Scientist: The target is an acyl carrier protein from Spirosoma.

Target sequence: MQTVYTHLRYFLTRTFTLKSADIAPGEQLQRDLGLNEWEFLEVVVYLETLFGLTLPDDTLVPVLTVEQLCSLIVSHKPGGIVPLPLMNSRVAA

Starting antibody Fv, numbered sequentially along each chain: VH: QVQLQQPGAELVKPGASVKMSCKASGYTVTDYAMTWVKQRPGQGLEWIGDISFDNGITNYNEKFKSKATLTVDTSSSTAYMQLRSLTSEDSAVYYCARNHEKRIFLGGGFDYWGQGTSVTVSS VL: DIVLTQSPVSLAVSLGQRATISCRASESVTRYSVAFLYWYQQKPGQAPKLLIYRGSELYSGIPARFSGSGSRTDFTLTIHPVEADDVATYYCQQSLVFPITFGGGTKLEIK

Computed backbone of the complex, before any changes:
Amino acid sequence: MQTVYTHLRYFLTRTFTLKSADIAPGEQLQRDLGLNEWEFLEVVVYLETLFGLTLPDDTLVPVLTVEQLCSLIVSHKPGGIVPLPLMNSRVAA
Amino acid sequence: QVQLQQPGAELVKPGASVKMSCKASGYTVTDYAMTWVKQRPGQGLEWIGDISFDNGITNYNEKFKSKATLTVDTSSSTAYMQLRSLTSEDSAVYYCARNHEKRIFLGGGFDYWGQGTSVTVSS
Amino acid sequence: DIVLTQSPVSLAVSLGQRATISCRASESVTRYSVAFLYWYQQKPGQAPKLLIYRGSELYSGIPARFSGSGSRTDFTLTIHPVEADDVATYYCQQSLVFPITFGGGTKLEIK
Repeated sequence: MQTVYTHLRYFLTRTFTLKSADIAPGEQLQRDLGLNEWEFLEVVVYLETLFGLTLPDDTLVPVLTVEQLCSLIVSHKPGGIVPLPLMNSRVAA
Repeated sequence: QVQLQQPGAELVKPGASVKMSCKASGYTVTDYAMTWVKQRPGQGLEWIGDISFDNGITNYNEKFKSKATLTVDTSSSTAYMQLRSLTSEDSAVYYCARNHEKRIFLGGGFDYWGQGTSVTVSS
Repeated sequence: DIVLTQSPVSLAVSLGQRATISCRASESVTRYSVAFLYWYQQKPGQAPKLLIYRGSELYSGIPARFSGSGSRTDFTLTIHPVEADDVATYYCQQSLVFPITFGGGTKLEIK
């Protein structure tokens, strides 16, 4: 949970110019943090790539909070493995 | 005003290598990936791979991993593709194209294209 | 690899009429209601030109007579009304699953 949350906060602050203090566990990624559907999916794919997994499409809903997304990642990644190196070549903010 | 400039033609011998350039201007190159696409005469489009100017990280189509090497020189805003061990199957037009999406772990479309480099492999 | 099958391979349409081009993907190219499907126009001797991104969004500078629709595996490019300048080959492209793939193309001619 904390490892996923730390990486999620890092990505959100770096990529979308969000302040770390504004990224609380109860905040909805779309409604409260202002991500559109594309940006939300970028966040999901970032975490999937980092932890080497793919979330089922039916778990991806507009009302997901920061902590709920982290919980989805944890529940689909057995054993708390070390994050994979980032492979994305398209990033800049 | 975005422009991707490619040399027009390369004539090369079988078994040789060729390195072609794609010089970008009119935008911040570190914000976008550069894609390379092959098109043989009268045929469709094949994605070769892409490269980030930001960090040099590449994604390759498995079909081209042993054929192509993608590099960038960020200081000159130039992307390069080297094709090795050329055969007649490599005779094609090769395009560079900018990814439409500014920053993504996701793939995207290609909004600006170079005019293409025509590679002819002659025996 | 996701295979994109375009139909028809070619079509001839009278000026002012509607052209409809289909792209069918072997697997869904839509995730979380975001379509990873793009349409291009290519004229002989020229590079492809982006027309439609994300399945239905008109790219800047493209005339409104071009439109895209569809989701998941079935997508359509519509040109209405067809003009002489539209003689070209049209390609769809997906980017959800690497490798990025293109359809085989659809050639539009004026009848």

All structures and effects on binding here are computed predictions, not measurements.

Light-chain Y38, in CDR-L1, only grazes target W38. What is your best estimate: does Y38L strengthen, weaken or preserve binding?

Colleague: It weakens it greatly, by this estimate, so the starting design remains our reference. The mutant has no reliable predicted pose. Such a marginal contact hardly explains the loss, though the tyrosine may support the surrounding loops.

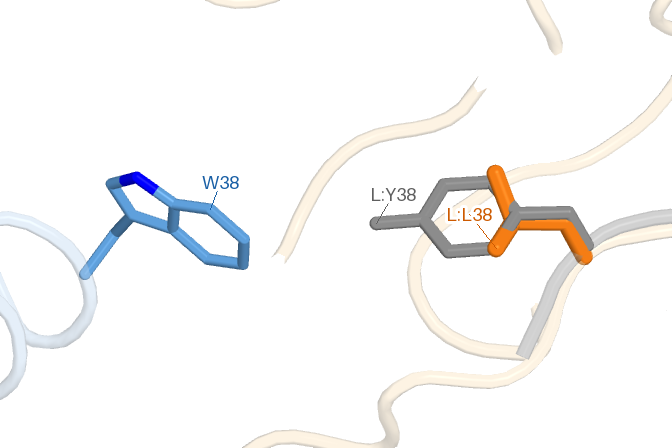
Light-chain Y38L laid onto the reference pose near target W38, with the old side chain gray, the new one orange and target residues blue. Only one of the repeated predictions is pictured each time, with dashes for its possible hydrogen bonds; a bond that most other predictions lack is treated as absent in the text.

Scientist: Heavy-chain T58, in CDR-H2, just brushes target S89. In which direction does binding move with T58R?

Colleague: Neither way appreciably, as predicted, and the reference stays. The arginine finds no lasting partner, which probably leaves its charge with little to contribute.

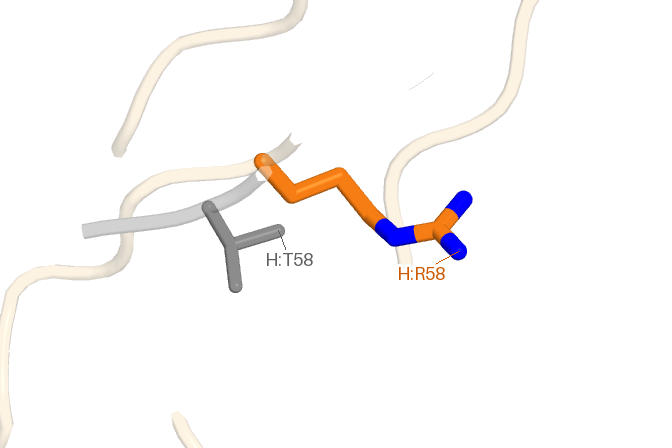
Heavy-chain T58R, with no target residue near enough to be drawn.

Scientist: Heavy-chain I57 in CDR-H2 grazes target N88, while light-chain V34 in CDR-L1 rests against target W38 and L41. After heavy-chain I57N/light-chain V34I, does binding go down?

Colleague: No, predicted binding goes up, and this mutant becomes the reference. Light-chain I34 keeps both contacts and adds target E37, while heavy-chain N57 only skims target V91. Light-chain F98 loses its packing against target R90. The larger isoleucine may fill its site better, but neither substitution can be credited alone.

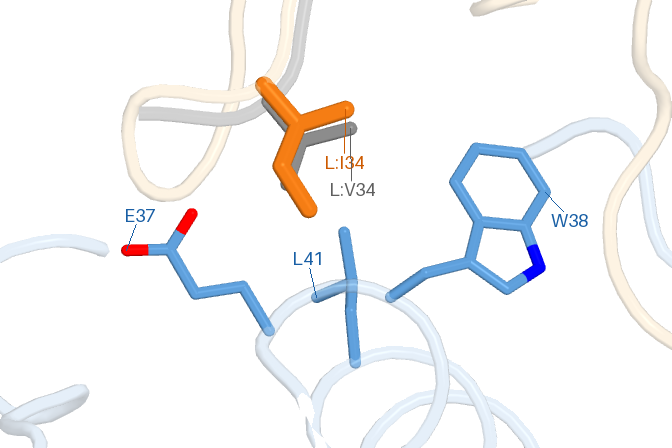
Light-chain V34I with target E37, W38 and L41.

Scientist: Heavy-chain E101 in CDR-H3 lies against target W38. Light-chain Y32 in CDR-L1 hydrogen-bonds to target Q30 and nestles among target E37, F40, L41, L60 and V61. Will heavy-chain E101R/light-chain Y32F engage the target more strongly?

Colleague: No, less strongly in the prediction, so neither is kept. Heavy-chain R101 still meets target W38, and light-chain F32 retains the packing and adds target P62. However, the hydrogen bond is gone, as is a contact between heavy-chain A33 and target R90. The missing hydroxyl, the charge reversal or both could be responsible.

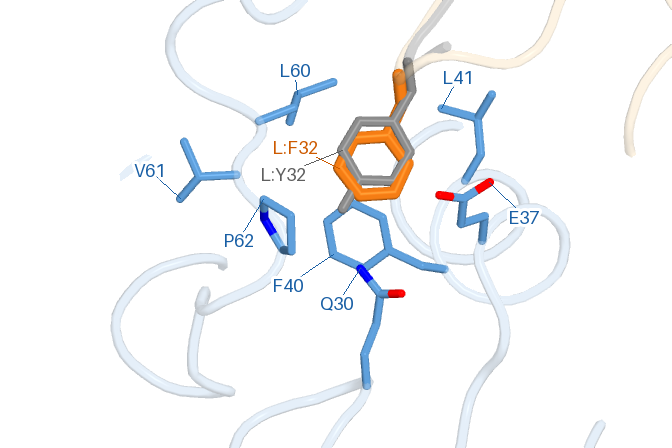
Light-chain Y32F among target Q30, E37, F40, L41, L60, V61 and P62.

Scientist: Light-chain F98, in CDR-L3, now has no stable contact with the target. How is binding affected by F98I?

Colleague: It isn't, really, as computed, and the reference stands. The isoleucine only just reaches target R90, suggesting that neither side chain contributes much in this pose.

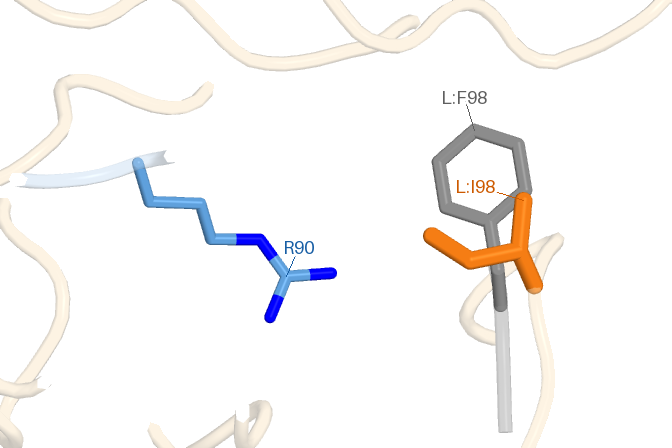
Light-chain F98I beside target R90.

Scientist: Heavy-chain L106 in CDR-H3 sits against target W38, L41, E42 and V45, and light-chain F36 in CDR-L1 also covers target W38 and L41. Would you estimate that heavy-chain L106Y/light-chain F36P strengthens, weakens or preserves binding?

Colleague: Weakens it severely, by this estimate, so both are dropped. The tyrosine keeps only target L41 and V45, and the proline only target W38. Heavy-chain E101 also loses target W38, and light-chain Y32 loses target L41. Tyrosine may be too bulky for this helical surface, while proline removes an aromatic ring and could distort its loop. Their effects can't be separated.

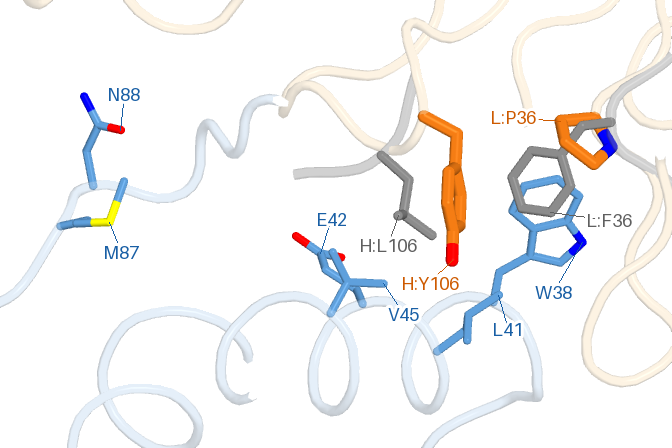
Heavy-chain L106Y/light-chain F36P with target residues including W38, L41, E42 and V45.

Scientist: Light-chain R54, in CDR-L2, also leans on target W38. Which direction does binding take with R54W?

Colleague: Steeply downward in the prediction, so the arginine stays. No dependable pose emerges. Perhaps a flexible arginine can lie along the target's tryptophan where a broad, rigid ring cannot fit.

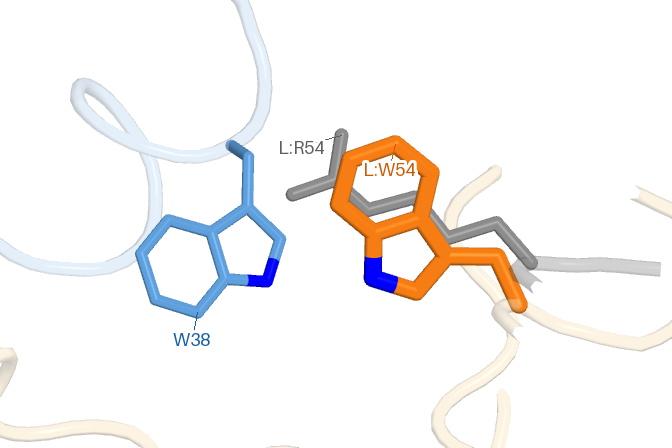
Light-chain R54W beside target W38.

Scientist: Light-chain Y32 has its hydrogen bond to target Q30 and its largely hydrophobic surroundings, whereas light-chain S95 in CDR-L3 has no consistent contact. Does binding go down after light-chain Y32Q/S95D?

Colleague: Yes, predicted binding falls a long way, and the reference is unchanged. The mutant can't be placed with confidence. Glutamine probably cannot reproduce the ring's packing, but the new aspartate could also be unwelcome against a target with several acidic residues at the site.

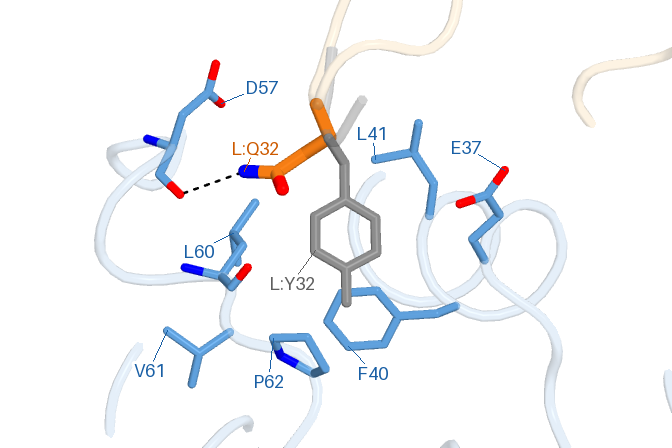
Light-chain Y32Q with target residues including E37, F40, L41, L60 and V61.

Scientist: In CDR-H3, heavy-chain R103 lightly touches target T15 and E42, while heavy-chain L106 covers target W38, L41, E42 and V45. Will heavy-chain R103Y/L106E let the antibody engage more strongly?

Colleague: No, it is expected to engage far less strongly, and neither carries forward. There is no trustworthy pose to inspect. Glutamate would plausibly put a negative charge on hydrophobic surface beside target E42, just as a nearby positive charge is removed, though either substitution could dominate.

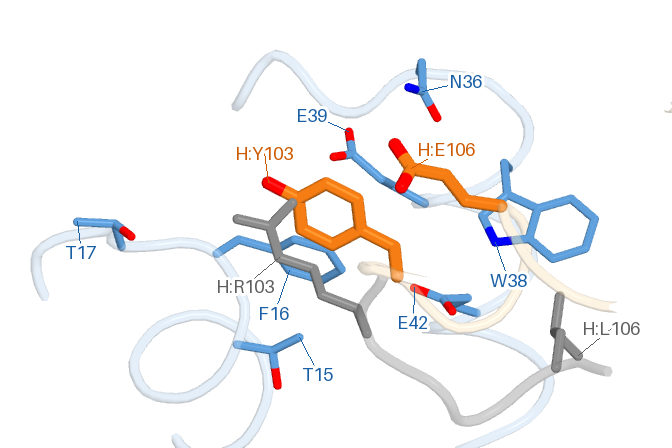
Heavy-chain R103Y/L106E laid onto the reference pose, with target residues including T15, W38, E39 and E42.

Scientist: Light-chain Y32 still sits by target Q30, F40 and L41, and light-chain R54 against target W38. How is binding affected by light-chain Y32W/R54F?

Colleague: Very negatively, as modelled, so the reference holds. The pose is too uncertain to give contacts. Tryptophan may overfill the tyrosine's site, and phenylalanine may share the difficulty of light-chain R54W. Since that substitution suffices for a large predicted loss, this pair says little about Y32W alone.

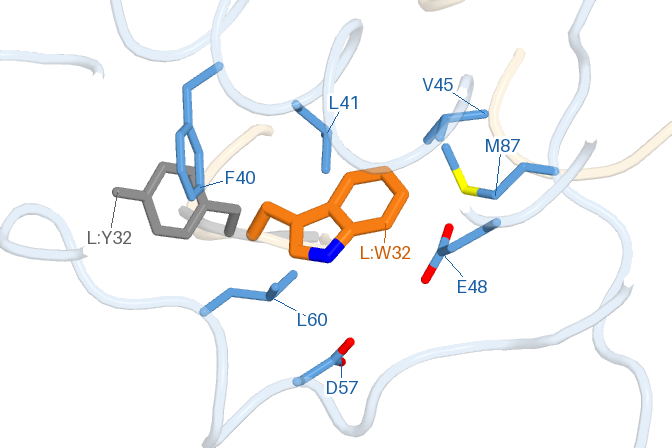
Light-chain Y32W laid onto the reference pose, with target residues including F40, L41, D57 and L60.

Scientist: Heavy-chain N55, in CDR-H2, skims target V91 and A92. By your estimate, does N55V strengthen, weaken or preserve binding?

Colleague: Preserves it, by this estimate, and the reference keeps its asparagine. Valine makes no persistent contact, so extra hydrophobicity seems to offer little at this edge.

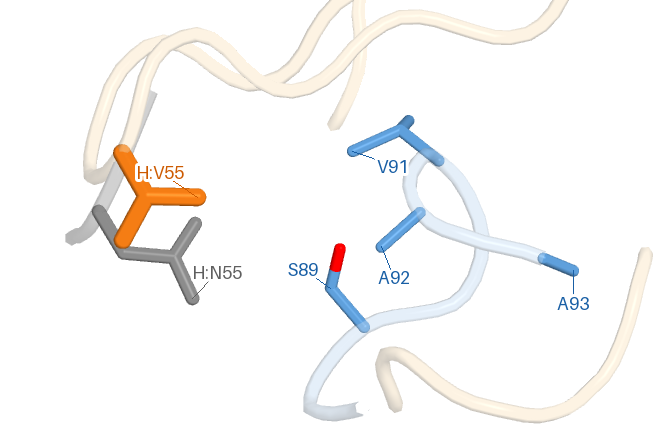
Heavy-chain N55V near target S89, V91, A92 and A93.

Scientist: Heavy-chain F105, in CDR-H3, presses against target F11, Y46 and V91. What is the direction of any change with F105H?

Colleague: No clear change is predicted, so it isn't adopted. Histidine keeps target F11 and trades the other two for target E42, while heavy-chain I104 gains contact with target R90. The gains and losses may roughly cancel.

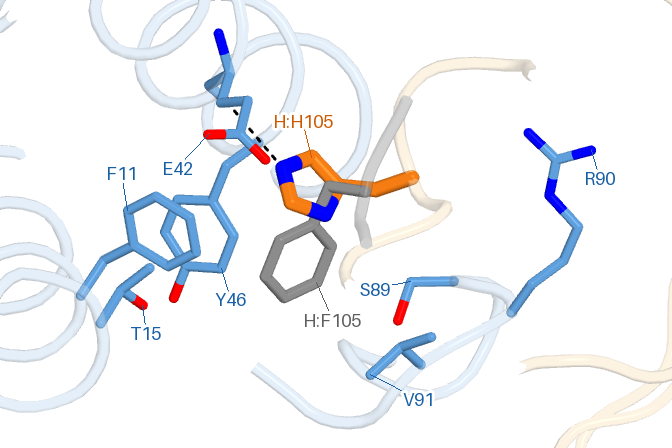
Heavy-chain F105H with target residues including F11, E42, Y46 and V91.

Scientist: Starting from that same phenylalanine against target F11, Y46 and V91, does binding go down after heavy-chain F105I?

Colleague: No, computed binding goes up instead, making this the reference. Isoleucine contacts target F11, E42, V45 and V91, although heavy-chain A33 loses target R90. A branched aliphatic side chain may fit this helical surface better than either flat ring, despite the aromatic neighbours.

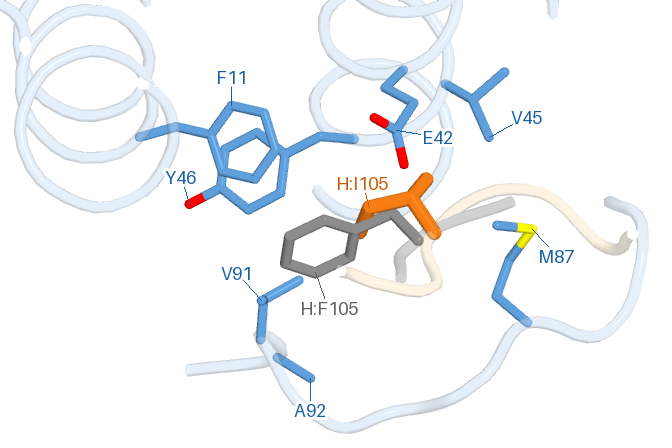
Heavy-chain F105I with target residues including F11, E42, V45, Y46 and V91.

Scientist: Heavy-chain E101 still lies against target W38. Will E101G let the antibody engage more strongly?

Colleague: No, much less strongly by prediction, so the glutamate stays. Glycine holds no lasting contact, and heavy-chain A33 regaining target R90 doesn't compensate. Glutamate's methylene groups probably help cover the tryptophan, and glycine may also loosen CDR-H3.

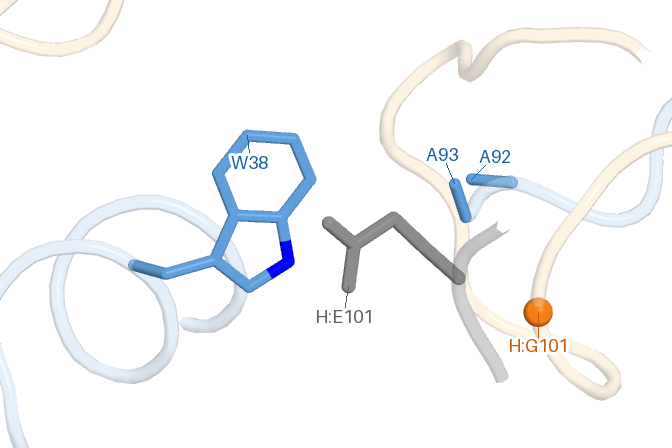
Heavy-chain E101G with target W38, A92 and A93.

Scientist: In this reference, heavy-chain N55 just reaches target R90. How is binding affected by N55R?

Colleague: Hardly at all, as predicted, so the reference is unchanged. The pose shifts, and the arginine rests on target A93 and hydrogen-bonds to its backbone, but also approaches the positive target R14. Heavy-chain I105 gains target R90, while light-chain I34 loses target L41. Repulsion and lost packing may offset the new contacts.

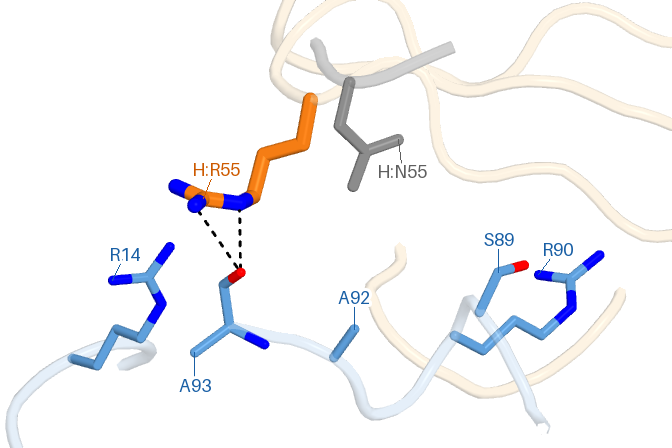
Heavy-chain N55R with target residues including R14, R90 and A93.

Scientist: Heavy-chain N59, in CDR-H2, makes only glancing contact with target M87, N88 and S89. Which way does binding move with N59D?

Colleague: Upward: predicted binding improves, and this becomes the reference. The aspartate forms a salt bridge with target R90 and a backbone-mediated hydrogen bond with target S89. As the pose shifts, heavy-chain R103 gains a salt bridge to target E42, heavy-chain I104 meets target S89, and heavy-chain I105 leaves target V91. Aspartate adds a complementary charge with little change in size, which probably helps anchor the target's C-terminal stretch.

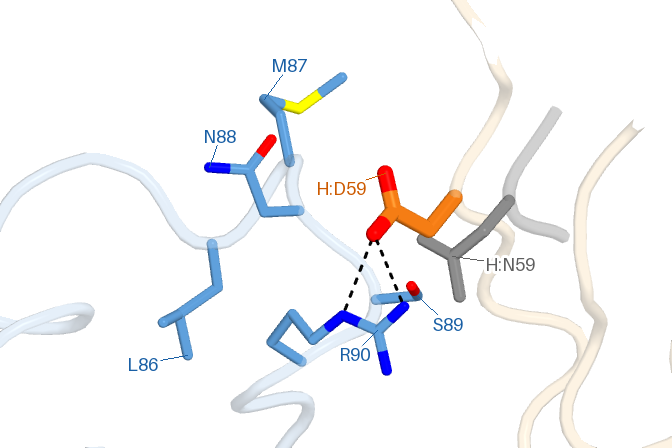
Heavy-chain N59D with target L86, M87, N88, S89 and R90.

Scientist: Which design is best overall?

Colleague: The one carrying heavy-chain I57N/N59D/F105I and light-chain V34I. It is predicted to bind far better than the starting design, with a confidently modelled interface.

Its sequence: VH: QVQLQQPGAELVKPGASVKMSCKASGYTVTDYAMTWVKQRPGQGLEWIGDISFDNGNTDYNEKFKSKATLTVDTSSSTAYMQLRSLTSEDSAVYYCARNHEKRIILGGGFDYWGQGTSVTVSS VL: DIVLTQSPVSLAVSLGQRATISCRASESVTRYSIAFLYWYQQKPGQAPKLLIYRGSELYSGIPARFSGSGSRTDFTLTIHPVEADDVATYYCQQSLVFPITFGGGTKLEIK

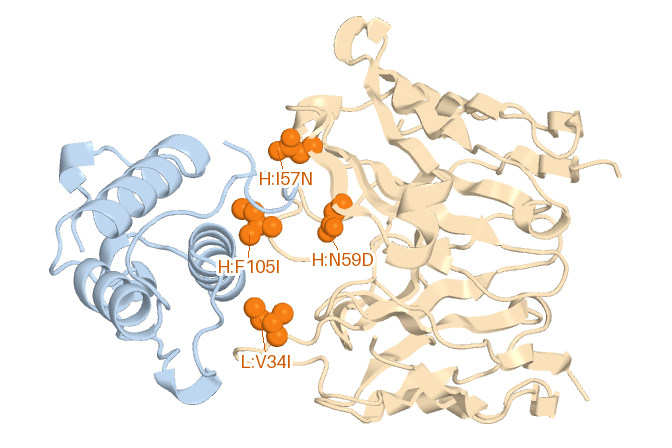
The whole final complex, with the target pale blue, the antibody pale orange and side chains that differ from the start as orange spheres.

Scientist: What does this target want from a binder?

Colleague: The predictions favor closely fitted packing around target W38 and L41. That comes from hydrophobic heavy-chain L106 and light-chain I34 and F36, together with the long side chains of heavy-chain E101 and light-chain R54. Nearby, against target F11 and V45, heavy-chain position 105 does better with isoleucine than with phenylalanine or histidine.

Around that core, they favor matched polar groups. Light-chain Y32 offers a ring to target F40, L60 and V61 and a hydrogen bond to target Q30, though its substitutions all come paired with others. Light-chain R31 pairs with target E48 and D57, heavy-chain R103 with target E42, and heavy-chain D50 and D59 with target R90.

They disfavor glycine at heavy-chain 101, tryptophan at light-chain 54 and leucine at light-chain 38, even though that last position has little direct contact. Bulk or charge at heavy-chain 106 and proline at light-chain 36 also look risky, on the evidence of double mutants only. The substitutions at heavy-chain 55 and 58 and light-chain 98 make little predicted difference.